Mutating a nanobody against ThiS

Our target is cyanobacterial ThiS, a small sulfur carrier in thiamine biosynthesis. The site spans strands and loops, mixing acidic side chains with hydrophobic patches and exposed backbone. Our binder is a 118-residue nanobody, with binding loops CDR1, CDR2 and CDR3. Every structure and outcome here is a computational prediction, and none comes from an assay.

Target sequence: MKETMTVKVNGELKTCSSGLKLPQFLQAQGLNSRLIAIEYNGEILHHQFWETTEIQPGDILEIVTIVGGG

Starting nanobody: QWQLVESGGGLVQAGGSLRLSCTASGFTYLIALMGWYRQTAGNEREWVAFINRRGDTVYADSVKGRFTISRDNAKNTVYLQMNSLKPEDTAVYYCATRTVPPIPTTSWGQGTPVTVSS

Here is the predicted structure of the unmutated complex.
Amino acid sequence: MKETMTVKVNGELKTCSSGLKLPQFLQAQGLNSRLIAIEYNGEILHHQFWETTEIQPGDILEIVTIVGGG
Amino acid sequence: QWQLVESGGGLVQAGGSLRLSCTASGFTYLIALMGWYRQTAGNEREWVAFINRRGDTVYADSVKGRFTISRDNAKNTVYLQMNSLKPEDTAVYYCATRTVPPIPTTSWGQGTPVTVSS
């Protein structure tokens, strides 16, 4: 089993540990999960599904921060 | 029962081209991602390229610039145009789908052999 894998985040290839669930992946990227929305492979992923979503090699993620003045 | 129907493989000389096709049917959940893995003899399966429903793509470094992935959402079909083929591209190519919530699931086809001779 590979210890690391590659995913595309906001158009850029990133390397991360294999087997991470989405919350752990976000923490590894230094992101506050309360301040973001996630498109997982082109589909909006509701927060209730984050804990059960294991990141896979070649996944395409768009991460949108909810930070602009409001 | 879901099904993945692959086609387009075969034997080609180095520098040549092949186009792989894969049509998905019978999936219960939305197919968010379609693409390919490949596997050479004695090695682990490695991802090659994926495309989502919007047309966003990702490619392994080893195939960038030579392979182009595309998708026809109405037909649930994904295509891989493989140009400038090298002997190193010789592998069994597996069509793959990735569904979304509640649990992402990757499904693989039976595989399509591609042989690139020098």
């Amino acid at each position: 089993m590979k210890e690391t894998m590659t995913v595309k985040v906001n158009g850029e290839l990133k390397t991360c540990s294999s087997g991470l669930k989405l919350p752990q992946f976000l923490q590894a990227q230094g992101l506050n999960s309360r301040l973001i929305a996630i498109e997982y492979n082109g589909e909006i992923l509701h927060h209730q599904f984050w804990e059960t979503t294991e990141i896979q090699p070649g996944d395409i993620l768009e991460i949108v921060t909810i930070v602009g003045g409001g | 029962q879901w099904q993945l129907v692959e086609s387009g493989g075969g034997l080609v000389q180095a520098g040549g081209s092949l186009r792989l096709s894969c049509t998905a049917s019978g999936f219960t959940y939305l197919i968010a991602l379609m693409g390919w893995y490949r596997q050479t003899a004695g090695n682990e399966r490695e991802w090659v390229a994926f495309i989502n429903r919007r047309g966003d793509t990702v490619y392994a470094d080893s195939v960038k610039g030579r392979f182009t992935i595309s998708r026809d959402n109405a037909k649930n079909t994904v295509y891989l145009q493989m140009n400038s083929l090298k002997p190193e591209d010789t592998a069994v190519y597996y069509c793959a789908t990735r569904t979304v919530p509640p649990i992402p699931t990757t499904s693989w086809g039976q595989g399509t052999p591609v042989t690139v001779s020098s």

Numbering runs sequentially along each chain, without an antibody scheme. Each design is made from the best so far, the incumbent, and compared with it.

Binder Val58, in CDR2, rests against target Lys8 and Ile60. Compare p.Val58Tyr with the incumbent: which is predicted to bind more tightly? The incumbent, by far. The variant has no reliably modelled position on the target, perhaps because an aromatic ring cannot fit where compact valine sits.

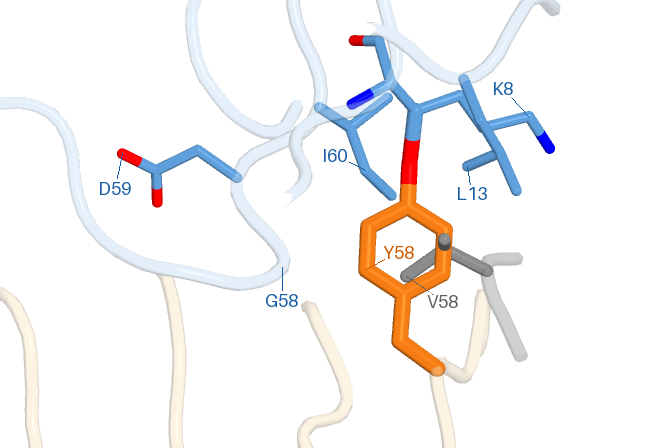
Binder p.Val58Tyr, with the old side chain gray, the new one orange, and target residues including Lys8 and Ile60 blue. Each close-up shows one of several predicted models, with close polar atoms joined by dashes; the text follows the consensus of the predictions, so the two can differ.

In CDR3, binder Arg98 lies against target Gln56, hydrogen-bonds to the Pro57 backbone and forms a salt bridge with Asp59. Say whether p.Arg98Leu raises predicted binding. It doesn't; it lowers it sharply. No convincing complex emerges, probably because leucine offers neither a charge nor a side-chain hydrogen bond.

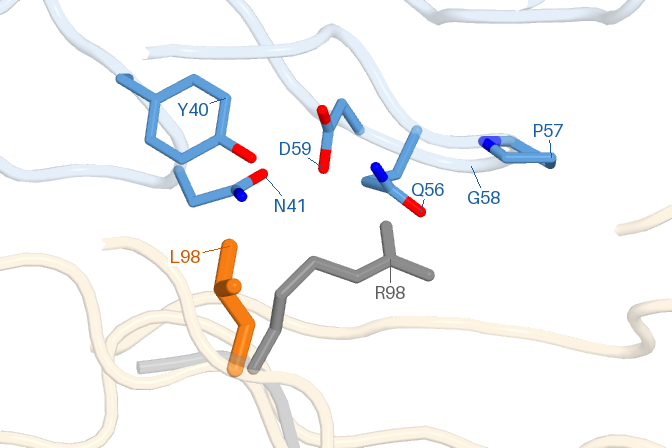
Binder p.Arg98Leu, overlaid on the incumbent's pose, with target Gln56, Pro57 and Asp59.

Binder Phe50, in CDR2, covers target Gly58. Would you expect p.Phe50Val to loosen the binder's hold? Yes, the modelled hold loosens. Valine meets target Ile60 instead, and binder Arg98 loses its hydrogen bond to the target's Pro57 backbone. The packing shifts, but these contacts alone do not establish why the design suffers.

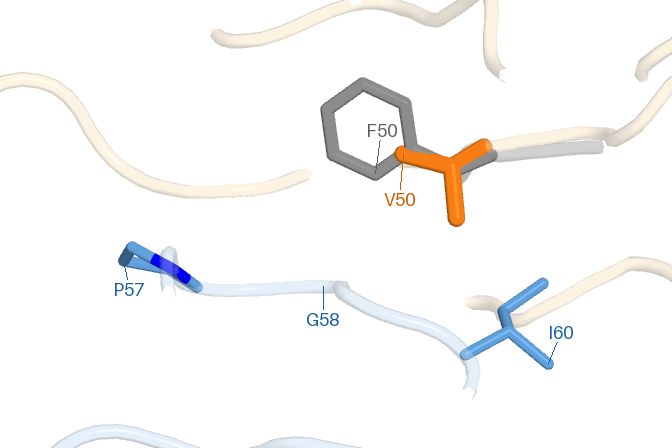
Binder p.Phe50Val beside target Pro57, Gly58 and Ile60.

Binder Arg53 in CDR2 forms a salt bridge with target Glu43, while binder Pro101 in CDR3 touches target Leu45 and Phe49. Would p.Arg53Gly+p.Pro101Tyr disrupt binding? Yes, predicted binding weakens. Glycine makes no lasting contact. Tyrosine lies against target Leu45, His46 and Phe49 and hydrogen-bonds to the backbone of Ile44 and His46, while binder Trp47 gains contact with target Pro57. The lost salt bridge may outweigh these gains, but we cannot separate the two mutations.

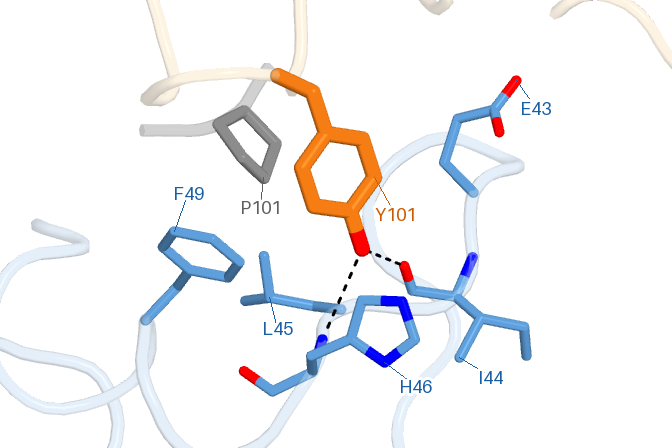
Binder p.Pro101Tyr with target Ile44, Leu45, His46 and Phe49.

Return to binder Arg98 and its target partners Gln56, Pro57 and Asp59. Which should bind more tightly, p.Arg98Phe or the incumbent? The prediction strongly favors the incumbent. The variant cannot be placed with confidence, suggesting that a flat aromatic ring is no substitute for arginine's flat, charged tip.

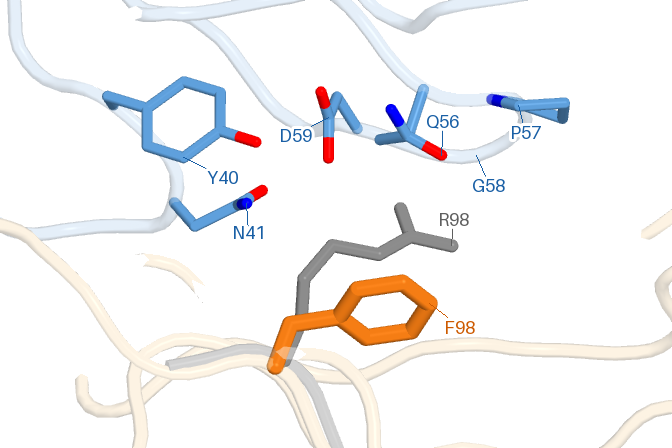
Binder p.Arg98Phe, superimposed on the incumbent's pose, near target Tyr40, Gln56 and Asp59.

Binder Val100, also in CDR3, leans on target Glu43. Does p.Val100Pro raise computed binding? It doesn't; binding falls steeply. No dependable bound arrangement is found. Proline restricts the backbone and removes its amide hydrogen, so it may bend the loop away from a useful shape.

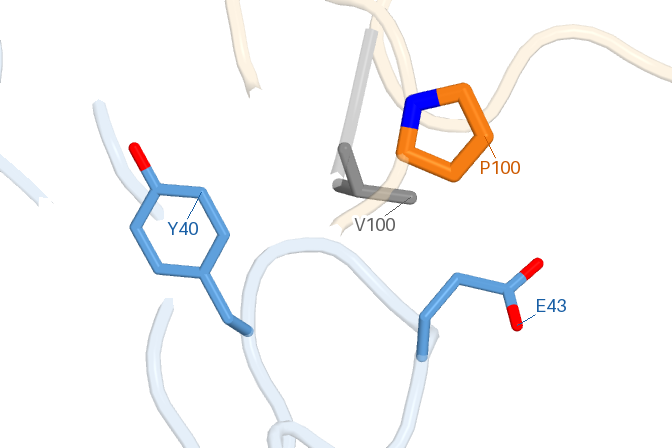
Binder p.Val100Pro with target Tyr40 and Glu43.

Consider binder Val58 again, against target Lys8 and Ile60. Would you expect p.Val58Leu to loosen the hold? Yes, the predicted hold loosens greatly. As with tyrosine, the complex becomes uncertain. Leucine is hydrophobic too, but it is longer and branches farther out, so this position seems to depend on size and shape.

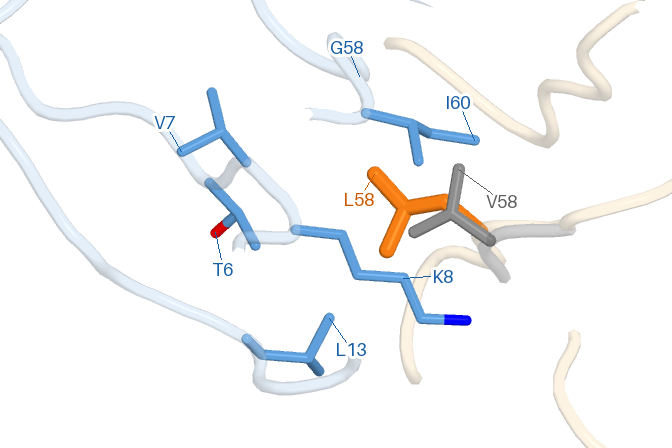
Binder p.Val58Leu among target Thr6, Lys8, Leu13 and Ile60.

Binder Arg53 pairs with target Glu43. Would p.Arg53Glu disrupt binding? Yes, severely, in the prediction. There is no trustworthy pose to inspect, but the mutation probably turns attraction into repulsion. Together with the design containing glycine here, it suggests that positive charge suits this acidic neighborhood.

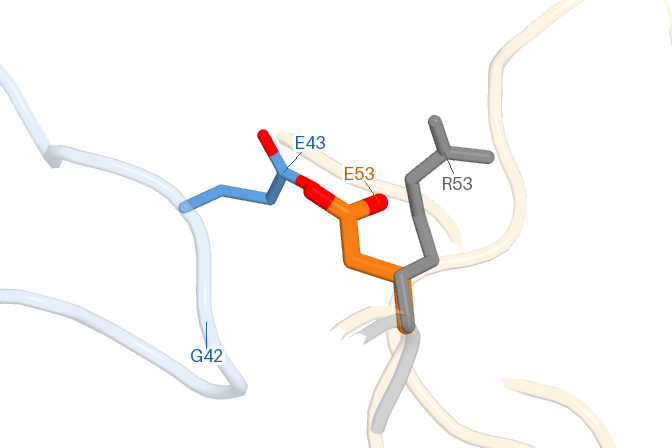
Binder p.Arg53Glu, overlaid on the incumbent's pose, beside target Gly42 and Glu43.

In CDR2, binder Phe50 covers target Gly58, and binder Asn52 touches target Asn41 and Gly42. Compare p.Phe50Ala+p.Asn52Thr with the incumbent: which is predicted to bind more tightly? The variant, which becomes the incumbent with both mutations carried forward.

Alanine only grazes target Gly58, threonine sits against target Asn41 and Ile60, and the binder's framework Trp47 reaches target Pro57. Binder Leu33 loses contact with target Ile60, and binder Arg98 loses its bond to the target's Pro57 backbone. The pair may let the surfaces settle together differently. Neither mutation earns the credit alone, and the valine result warns against assuming that simply shrinking position 50 helps.

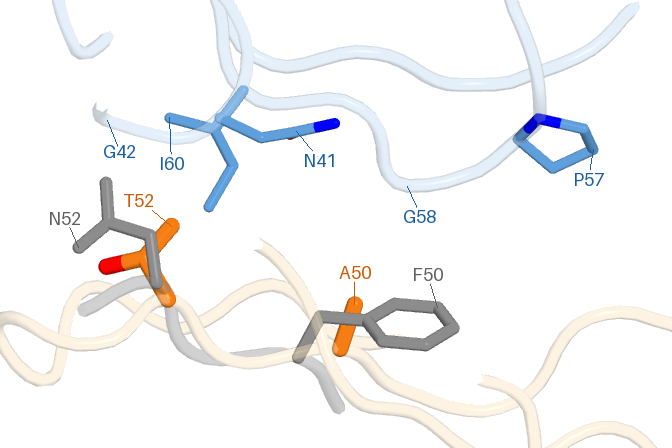
Binder p.Phe50Ala+p.Asn52Thr with target Asn41, Gly58 and Ile60.

In this incumbent's CDR3, Pro102 rests on target Phe49, and binder Ile103 brushes target Thr52. Say whether p.Pro102Met+p.Ile103Val raises predicted binding. It doesn't; it lowers it. Methionine scarcely reaches Phe49 and valine still only brushes Thr52, although binder Arg98 regains its bond to the target's Pro57 backbone. Losing proline's packing or rigidity could be the cost, but valine may contribute.

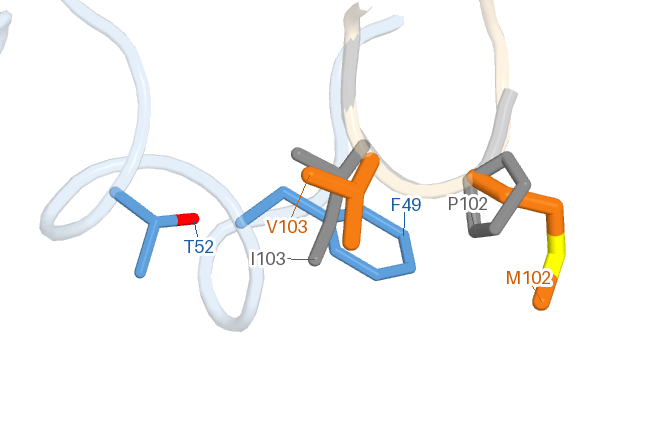
Binder p.Pro102Met+p.Ile103Val beside target Phe49 and Thr52.

Binder Arg98 now lies against target Tyr40 and Gln56 and keeps its salt bridge with Asp59. Would you expect p.Arg98Ser to loosen the hold? Yes, the computed hold is far weaker, and no credible complex results. A small polar residue fares as badly as the hydrophobic ones, which suggests a need for arginine's reach and charge.

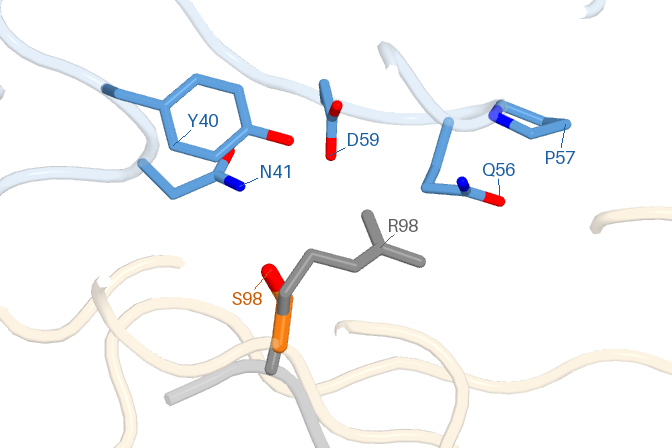
Binder p.Arg98Ser with target Tyr40, Gln56 and Asp59.

The binder's Thr52 nestles against target Asn41 and Ile60. Would p.Thr52Phe disrupt binding? Yes, predicted binding drops drastically. The nanobody's placement becomes unreliable, plausibly because a phenyl ring overfills a space that accommodates asparagine or threonine.

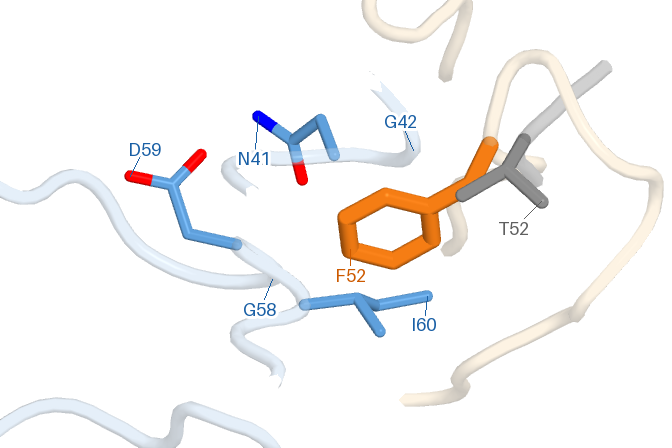
Binder p.Thr52Phe, superimposed on the incumbent's pose, near target Asn41 and Ile60.

Binder Asp56, in CDR2, makes only glancing contact with target Ile60. Between p.Asp56Tyr and the incumbent, which is modelled to bind more tightly? The incumbent. Tyrosine hardly touches Ile60 either, while binder Arg98 adds packing against target Asp59. The larger side chain finds no new partner, but the contacts do not explain the decline.

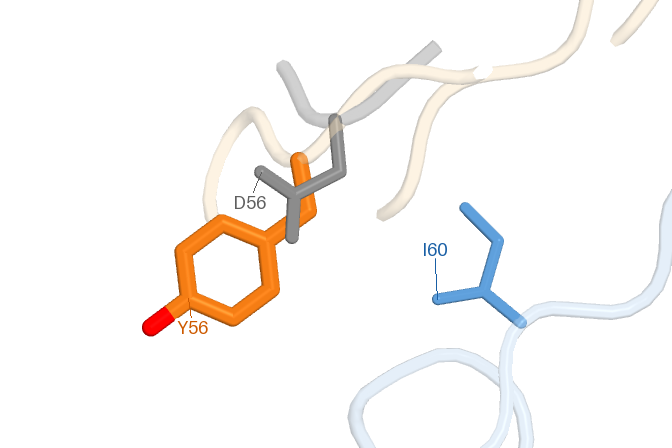
Binder p.Asp56Tyr beside target Ile60.

In CDR1, binder Leu30 lies along target Glu43. Does p.Leu30His raise predicted binding? It doesn't; it lowers it. Histidine only skims Glu43. A glutamate has a hydrocarbon stretch as well as a charge, and leucine may fit against it better than a polar, often uncharged histidine does.

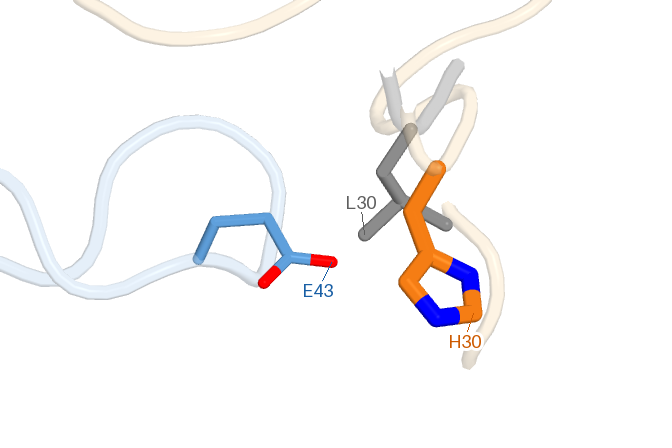
Binder p.Leu30His beside target Glu43.

Binder Thr57, in CDR2, hydrogen-bonds through its backbone to target Lys8. Would you expect p.Thr57Trp to loosen the hold? No, the predicted hold tightens, and this design becomes the incumbent. Tryptophan keeps the backbone bond, and binder Arg98 recovers its bond to the target's Pro57 backbone. The ring itself gains no clear target contact, so any benefit may be indirect, perhaps through the shape of CDR2.

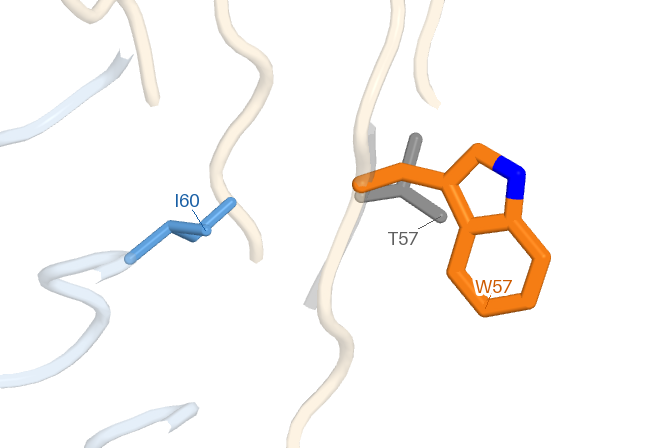
Binder p.Thr57Trp with target Ile60.

Binder Leu33, in CDR1, touches target Asn41. Would p.Leu33Lys disrupt binding? No, it enhances computed binding, and the mutation joins the incumbent. Lysine keeps the Asn41 contact, hydrogen-bonds to the target's Pro57 backbone and forms a salt bridge with Asp59. Binder Arg98 gives up those same bonds and instead hydrogen-bonds to target Tyr40 and the Glu54 backbone. The likely gain is a wider polar network, with lysine serving the acidic loop while arginine engages other partners.

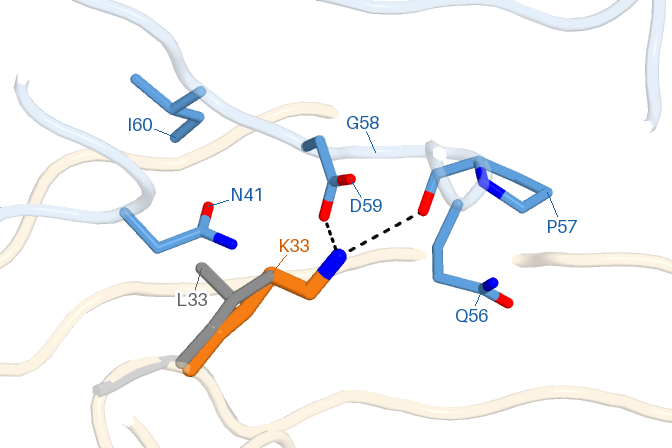
Binder p.Leu33Lys with target Asn41, Pro57 and Asp59.

Binder Lys33 thus engages target Asn41, Pro57 and Asp59. Compare p.Lys33Tyr with the incumbent: which is predicted to bind more tightly? The incumbent does. Tyrosine contacts target Asn41, Gly58 and Ile60 and hydrogen-bonds to the Gly58 backbone, but the salt bridge is gone. Neighbors shift too: binder Ala32 moves from target Asn41 to Gly42 and Glu43, binder Asp56 settles on target Ile60, and binder Leu30 and Ala50 lose their packing. The new contacts apparently cannot repay the lost charge pairing.

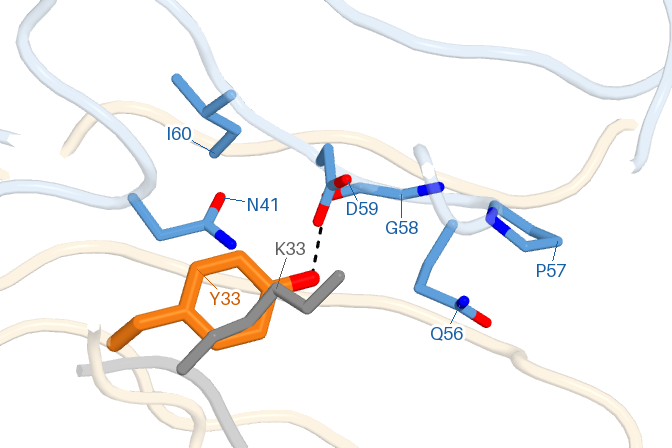
Binder p.Lys33Tyr among target Asn41, Gly58, Asp59 and Ile60.

The best design overall is therefore p.Leu33Lys+p.Phe50Ala+p.Asn52Thr+p.Thr57Trp. It is predicted to bind far better than the starting nanobody, and its interface is modelled with confidence.

Final sequence: QWQLVESGGGLVQAGGSLRLSCTASGFTYLIAKMGWYRQTAGNEREWVAAITRRGDWVYADSVKGRFTISRDNAKNTVYLQMNSLKPEDTAVYYCATRTVPPIPTTSWGQGTPVTVSS

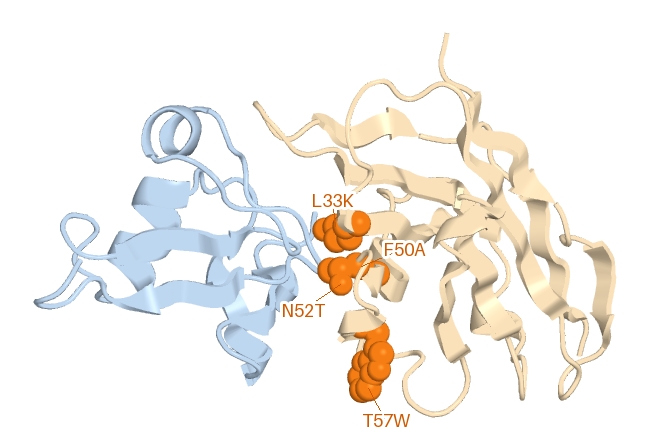
The whole final complex, with the target pale blue, the binder pale orange, and side chains that differ from the start as orange spheres.

So what does ThiS want from a binder? The predictions favor long, positively charged side chains facing its acidic groups and exposed backbone. Binder Lys33 pairs with target Asp59, binder Arg54 pairs with target Glu39, and binder Arg98 bonds to target Tyr40 and the Glu54 backbone. They also favor keeping binder Arg53, although its starting salt bridge is not among the final contacts.

For packing, the predictions favor compact binder residues: Ala50 and Thr52 as a pair, along with Val58, over target Asn41, Gly58 and Ile60. Binder Trp47 covers target Pro57 and Gly58, binder Leu30 and Val100 lie against target Glu43, and binder Pro102, Ile103 and Pro104 spread across target Tyr40, Leu45 and Phe49. Tryptophan is favored at binder position 57, though its contact is through the backbone.

On the binder, the predictions argue against extra bulk at 52, 56 or 58, a negative charge at 53, histidine at 30, proline at 100, and trading the positive charge at 33 or 98 for a neutral side chain.